Biochemist: The target is a DUF4177 domain-containing protein from Chitinophagaceae, and the binder is a nanobody, numbered sequentially along its chain.

Target: MEFKVVPFTAQITRNDTSTTVAHQMQTIIDDNVNQGWEYIRMDSVETAIAADQGCFGIGAQPAFVTTYNVLVFKK

Starting design: QVQLVESGGGLVQAGGSLRLSCAASGIIFVKFLMAWYRQDPGKQRALVARINIIGEAFYDDSVKGRFTISRDNAKNTVHLQMNSLKPEDTAVYYCNARNTVTREDYWGQGTQVTVSS

Structure prediction before any mutation:
């Protein structure tokens, strides 16, 4: 048994709705199902992003936490 | 107005390489499925390679391991790297963009690839 995990970020504009998101997710699921993968679930992963000190302190960025979404498949 | 402009075709000897490029305008590129098709005289266009919105690539069996599709969302371009070319790869190659919601297809004018023995 093998698992596959792929990132998913919907690509939308202000005029889009949740239907656009669903269609984008559906295309990725179909692509992988057509390759023999079974879709299991989407997971949301809390992700800590380390601080960036920049160049001589210029452009420094603080640490923060965000969420990345992944799709999980199995064969 | 949607435009897809192909470039990079030409004449090459068998075993050689070509890199096809397609520049897209008039669309929100990150929303589109991108593909390369080929057309032989008197036949329907056939899928060669496609790349989805997250960058997963899919190939016709005849080109697996020889061709690589890629997309550059910052430049609104899709590429087909064609290695180990064979005379049977000779065809007109078309760039395709498909809207993920409406399923509408847009096509370029095509670029000729000719592989000589």

How does the design sit?

Structural biologist: All the structures and binding effects here come from computation rather than measurement. CDR2 lies across the target's helical surface and reaches K4 and V6 on a strand. CDR3 meets helical residues T20, H23 and T27, while CDR1 touches the target loop bearing Q11 and D16.

Biochemist: Should I expect K31V to boost binding?

Structural biologist: No, expect a steep decline. In CDR1, K31 rests against the target's Q11 and I12 and forms a salt bridge with its D16. Valine is short and uncharged, so it cannot make that bridge. The variant has no reliable pose, but the missing charge pair is a plausible cause.

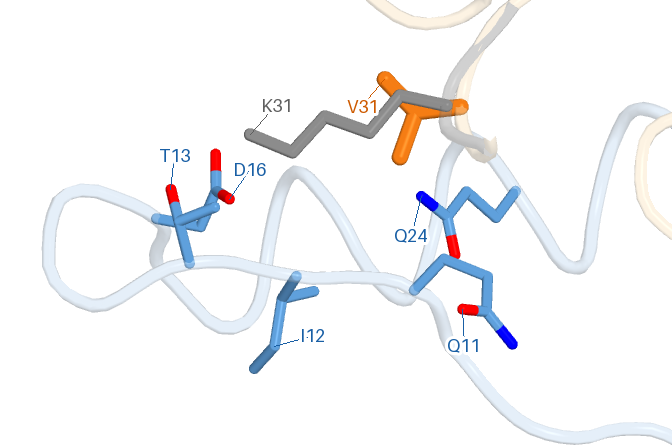
K31V is overlaid on the earlier pose near target Q11, I12 and D16, with the old side chain gray, the new one orange and target residues blue. These views use one predicted model apiece and draw its polar contacts as dashes; a bond that most other predictions lack is treated as absent in the text.

Biochemist: Does F58L give the target a stronger partner?

Structural biologist: No, a much weaker one is predicted. The ring of F58, in CDR2, lies against target helix residues D31 and Q35. Leucine may be too short to cover that surface, though the variant's placement is uncertain.

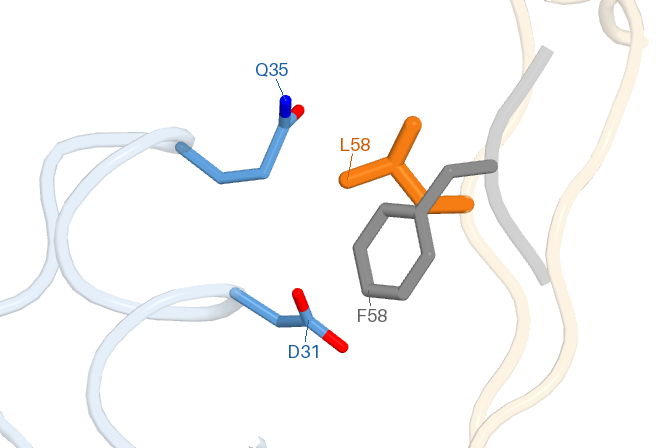
F58L is shown with target D31 and Q35.

Biochemist: Gain, loss or no change from E56D?

Structural biologist: A large predicted loss. E56 in CDR2 makes a salt bridge with the target's K4 and a hydrogen bond to its N32. Aspartate keeps the charge but is one carbon shorter, and no dependable pose emerges. I infer that reach matters here.

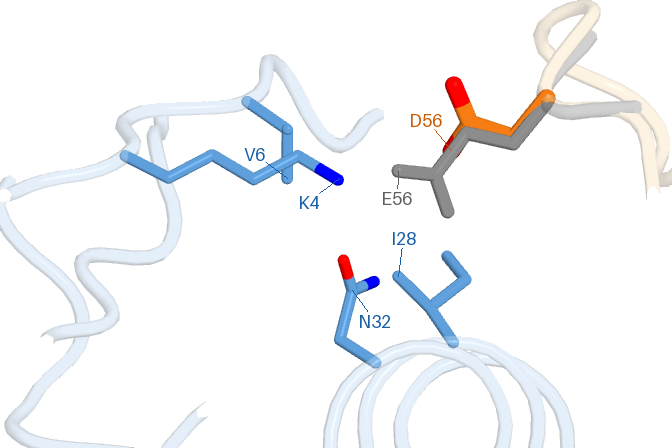
E56D is overlaid on the earlier pose beside target K4 and N32.

Biochemist: After R50T, how well does this binder bind?

Structural biologist: Far less well, by prediction. R50 in CDR2 pairs with the target's acidic D31. Threonine has neither the length nor the charge for that, which may be why the model cannot settle on a complex.

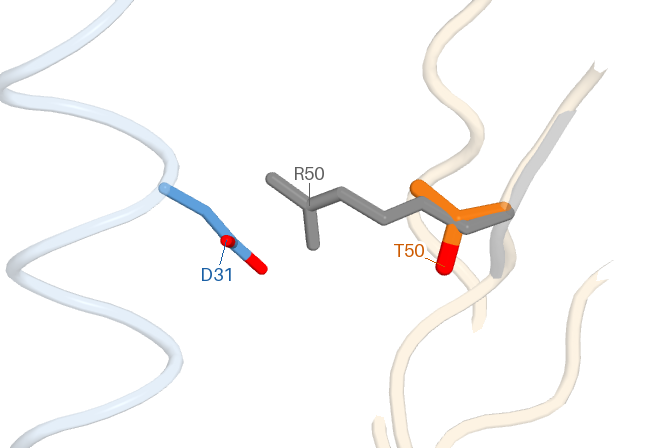
R50T is overlaid on the earlier pose near target D31.

Biochemist: Following I54L, how does the binder compare with the parent sequence?

Structural biologist: It is predicted to bind much worse. I54 in CDR2 nestles against the target's V6 and I28, a hydrophobic patch between strand and helix. Leucine is just as greasy but branches farther from the backbone. With no trustworthy pose, I can only suspect a shape mismatch.

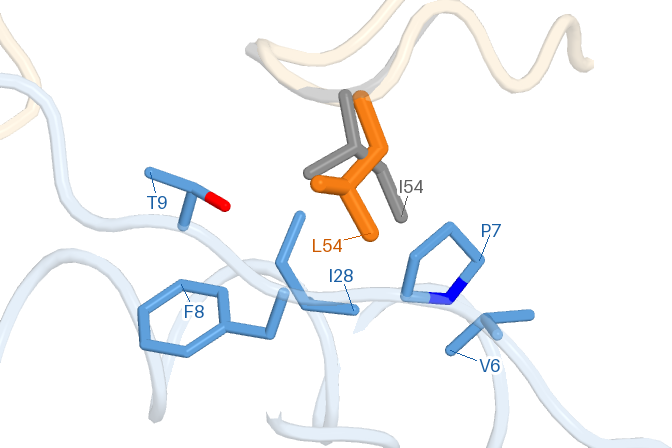
I54L is shown among target V6, F8 and I28.

Biochemist: Does I54V reduce affinity?

Structural biologist: No, it raises the predicted affinity. Valine keeps isoleucine's branch next to the backbone, with one carbon fewer. It still touches the target's I28 and now meets F8 in place of V6, while the binder's E56 picks up V6. The smaller side chain may let the loop seat more snugly. I54V joins the parent sequence.

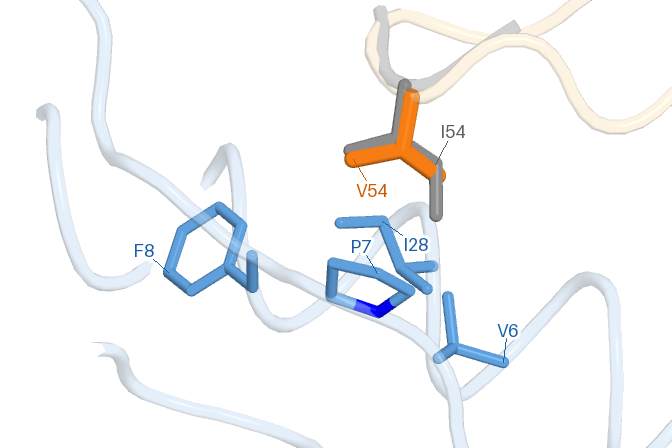
I54V is shown among target V6, F8 and I28.

Biochemist: Should I expect V30M with T100S to boost binding?

Structural biologist: No, expect a decline. At position 30 in CDR1, methionine leans on the target's Q11 as valine does. In CDR3, T100 sits against target T27, whereas serine, lacking the methyl group, only grazes H23, Q24 and T27. Looser packing could contribute, but either mutation may be responsible.

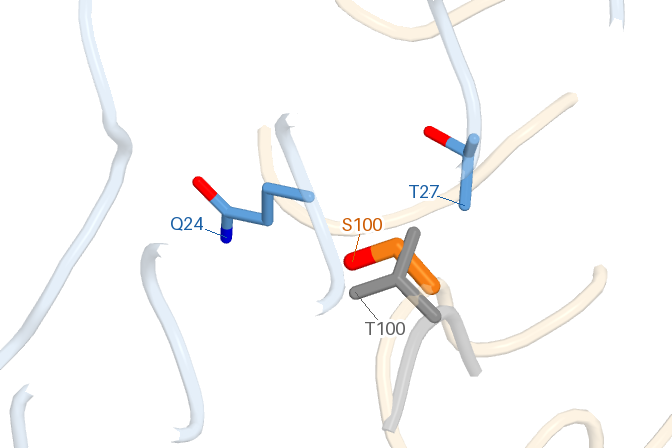
T100S is shown with target Q24 and T27.

Biochemist: Does V54A give the target a stronger partner?

Structural biologist: No, a far weaker one in the model, with no clear placement. Alanine probably cannot fill the space that V54 occupies against the target's F8 and I28. Taken with isoleucine and leucine, this suggests a narrow preference for valine's size and shape.

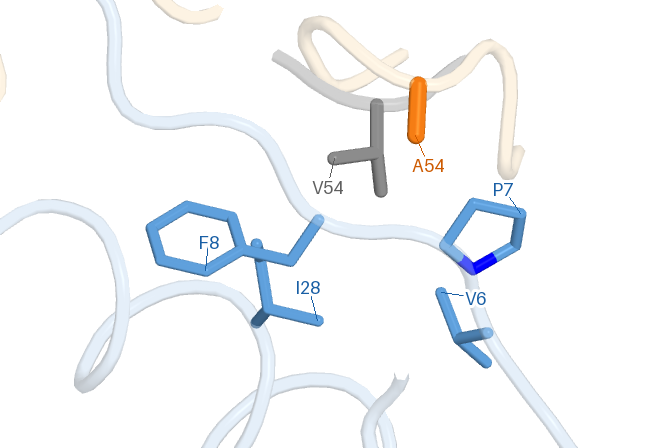
V54A is overlaid on the earlier pose near target F8 and I28.

Biochemist: Gain, loss or no change from T100L?

Structural biologist: A heavy computed loss. Leucine is bulkier than the threonine that rests on target T27, and it has no hydroxyl. It might crowd the helix, but the pose is too uncertain to show that.

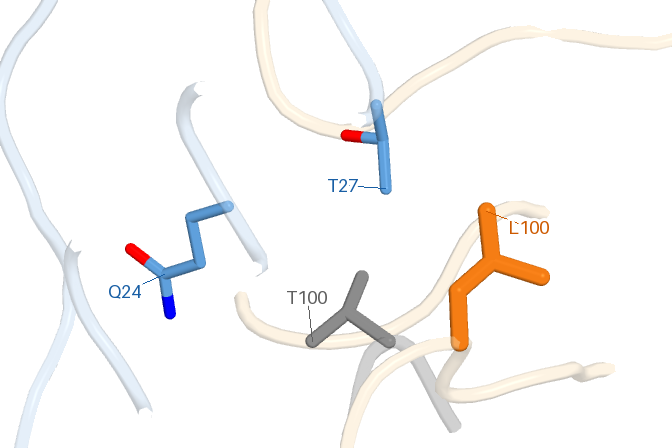
T100L is overlaid on the earlier pose beside target Q24 and T27.

Biochemist: After V30T, how well does this binder bind?

Structural biologist: Probably much less well than before. Threonine has nearly valine's shape, with a hydroxyl replacing one methyl. The spot against the target's Q11 may prefer a nonpolar group, although that contact hardly explains so large a drop, and the variant yields no credible pose.

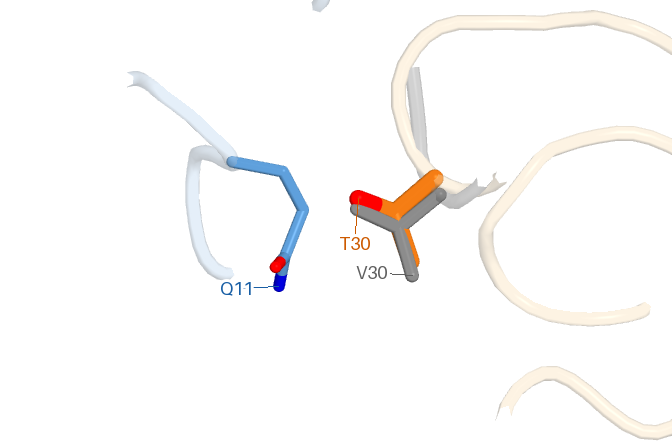
V30T is overlaid on the earlier pose beside target Q11.

Biochemist: Following I28W and V30F, how does the binder compare with the parent sequence?

Structural biologist: Its modelled binding is far worse. In the parent sequence, the binder's I28 only brushes target T13, and V30 meets Q11. Two aromatic rings may be too much bulk for CDR1 beside that loop. The complex is unresolved, and I cannot separate their effects.

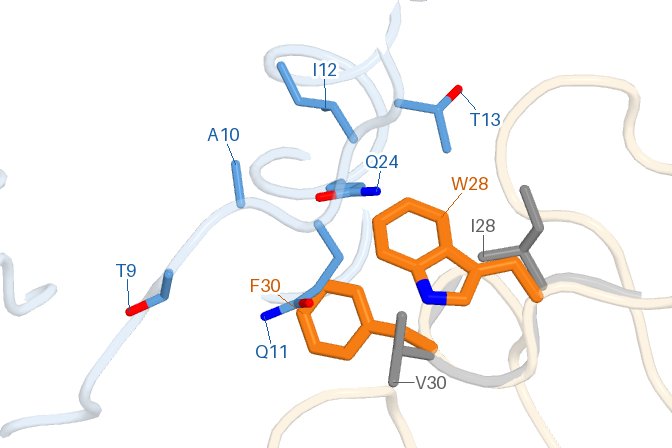
The binder's I28W and V30F are overlaid on the earlier pose near target Q11 and T13.

Biochemist: Do I53L and F58I together reduce affinity?

Structural biologist: Yes, the predicted affinity falls sharply. I53 in CDR2 lies against the target's Q24 and I28, and F58 covers its D31 and Q35. The pair shifts a branch at one site and removes a ring at the other, leaving no convincing pose. Ring loss would fit the F58L result, but I53L could also contribute.

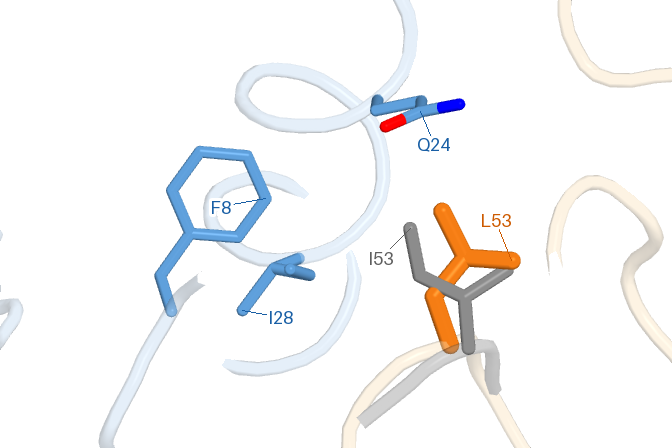
I53L is shown with target F8, Q24 and I28.

Biochemist: Should I expect F58M to boost binding?

Structural biologist: No, expect a decline, though a milder one than with leucine. Methionine keeps the contact with target D31 but loses Q35. Its flexible chain seems to replace only part of phenylalanine's broad, flat face.

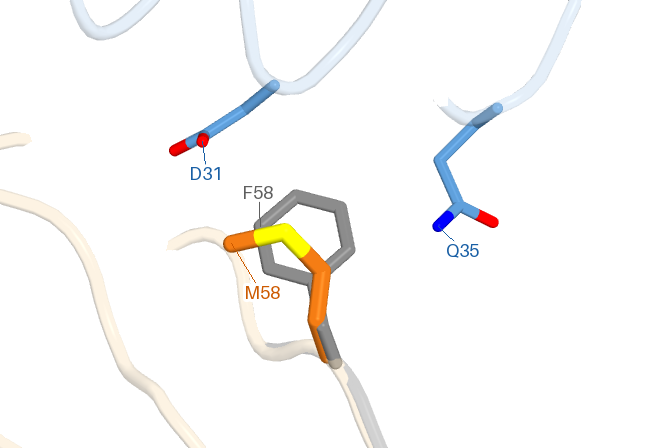
F58M is shown with target D31 and Q35.

Biochemist: Does I53K give the target a stronger partner?

Structural biologist: No, a much weaker one is expected. Lysine brings a charge to a position that touches the target's Q24 and hydrophobic I28. Burying a charge there would probably be costly, though the model offers no firm pose to confirm it.

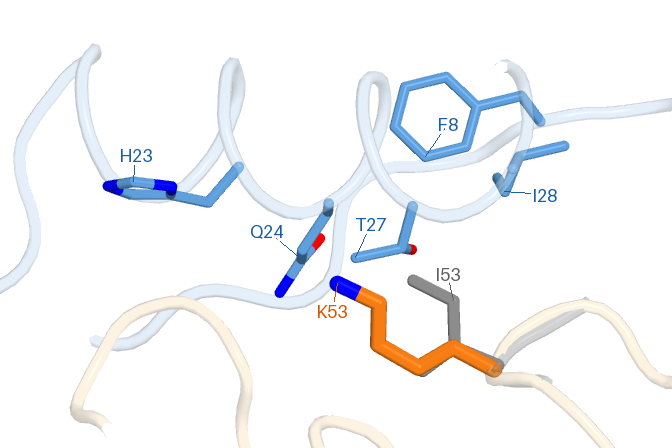
I53K is overlaid on the earlier pose near target Q24 and I28.

Biochemist: Gain, loss or no change from V30L?

Structural biologist: A predicted loss. Leucine still lies against target Q11, so the contacts don't explain it. Across the variants at position 30, my inference is that being both compact and nonpolar matters.

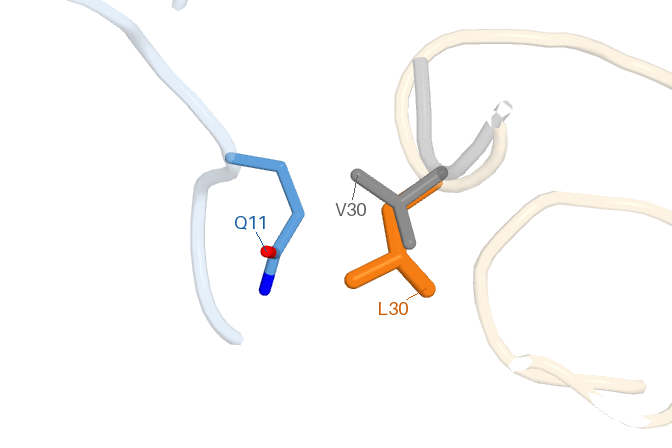
V30L is shown with target Q11.

Biochemist: After V101D, how well does this binder bind?

Structural biologist: Probably better than before. V101 in CDR3 simply rests on the target's T20 and H23. Aspartate stays against T20, hydrogen-bonds to both, and adds a backbone hydrogen bond with H23. It also comes near the target's like-charged D16, but the new bonds appear to outweigh any repulsion. V101D joins I54V in the parent sequence.

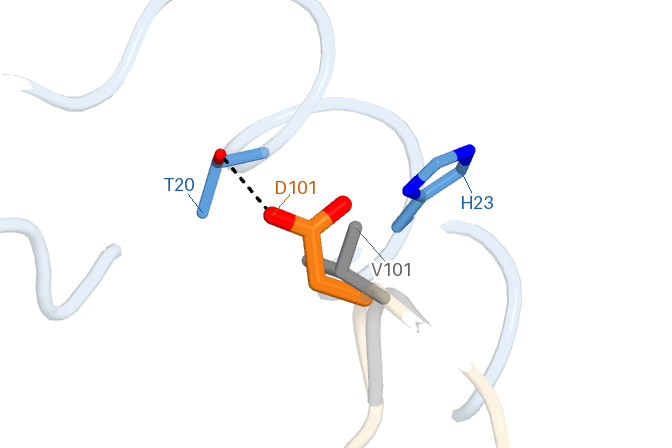
V101D is shown with target T20 and H23.

Biochemist: Following V30H and I53L, how does the binder compare with the parent sequence?

Structural biologist: It is computed to bind much worse, with no settled pose. Histidine puts a polar ring where V30 meets target Q11, and leucine reshapes the side chain facing target Q24 and I28. Either could disturb the fit, and neither mutation appears alone.

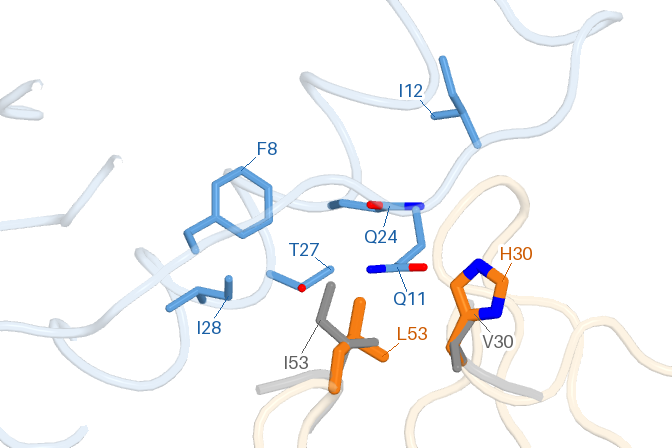
V30H and I53L are overlaid on the earlier pose near target Q11, Q24 and I28.

Biochemist: Do L33T and N99D together reduce affinity?

Structural biologist: No, they raise it in the prediction. L33 in CDR1 presses on target T27, while the smaller threonine only skims it. Position 99 in CDR3 has no lasting target contact as either asparagine or aspartate. The contacts don't account for the gain, and neither mutation can take the credit alone. Both enter the parent sequence.

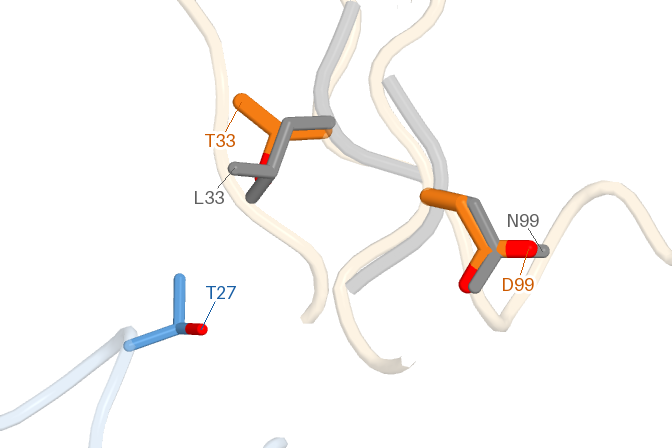
L33T and N99D are shown with target T27.

Biochemist: Which design comes out best overall?

Structural biologist: The one carrying L33T, I54V, N99D and V101D. It is predicted to bind far better than the starting design, with moderate confidence in the modelled interface.

Final design: QVQLVESGGGLVQAGGSLRLSCAASGIIFVKFTMAWYRQDPGKQRALVARINIVGEAFYDDSVKGRFTISRDNAKNTVHLQMNSLKPEDTAVYYCNARDTDTREDYWGQGTQVTVSS

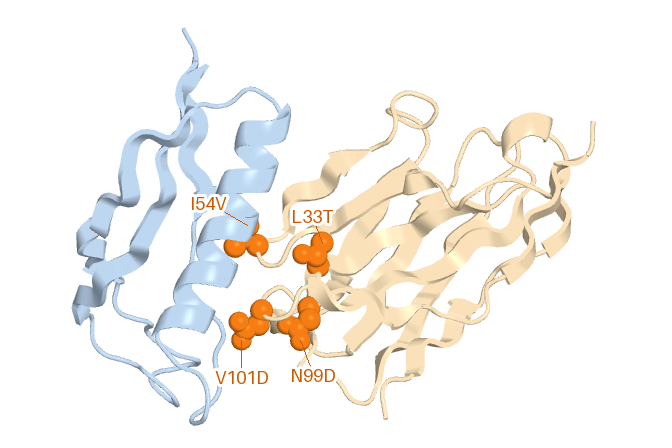
The whole final complex is shown with the target pale blue, the binder pale orange and the side chains that differ from the start as orange spheres.

Biochemist: So what does this target want from a binder?

Structural biologist: The predictions favor a closely fitted hydrophobic center surrounded by polar partners. In the center, the binder's V54 meets target V6, F8 and I28, and its I53 meets Q24 and I28. Both side chains are nonpolar and branch next to the backbone. The binder's F58 supplies an aromatic face over target D31 and Q35.

Around them, the predictions favor long, charged side chains: the binder's K31 for target D16, R50 for target D31, and E56 for target K4 and N32. The binder's N52 also hydrogen-bonds to target D31, though no variant tests it. Compact residues suit the binder's other contacts, with V30 on Q11, T100 on T27, and D101 hydrogen-bonding to T20 and H23. The binder's T33 and D99 are supported only as a pair.

The computed results argue against removing or shortening the salt-bridging side chains, losing the ring at 58, putting a charge at 53, or adding bulk at 30 or 100. Even substitutions that look conservative, such as V30T, I54L and E56D, carry large predicted costs against this surface.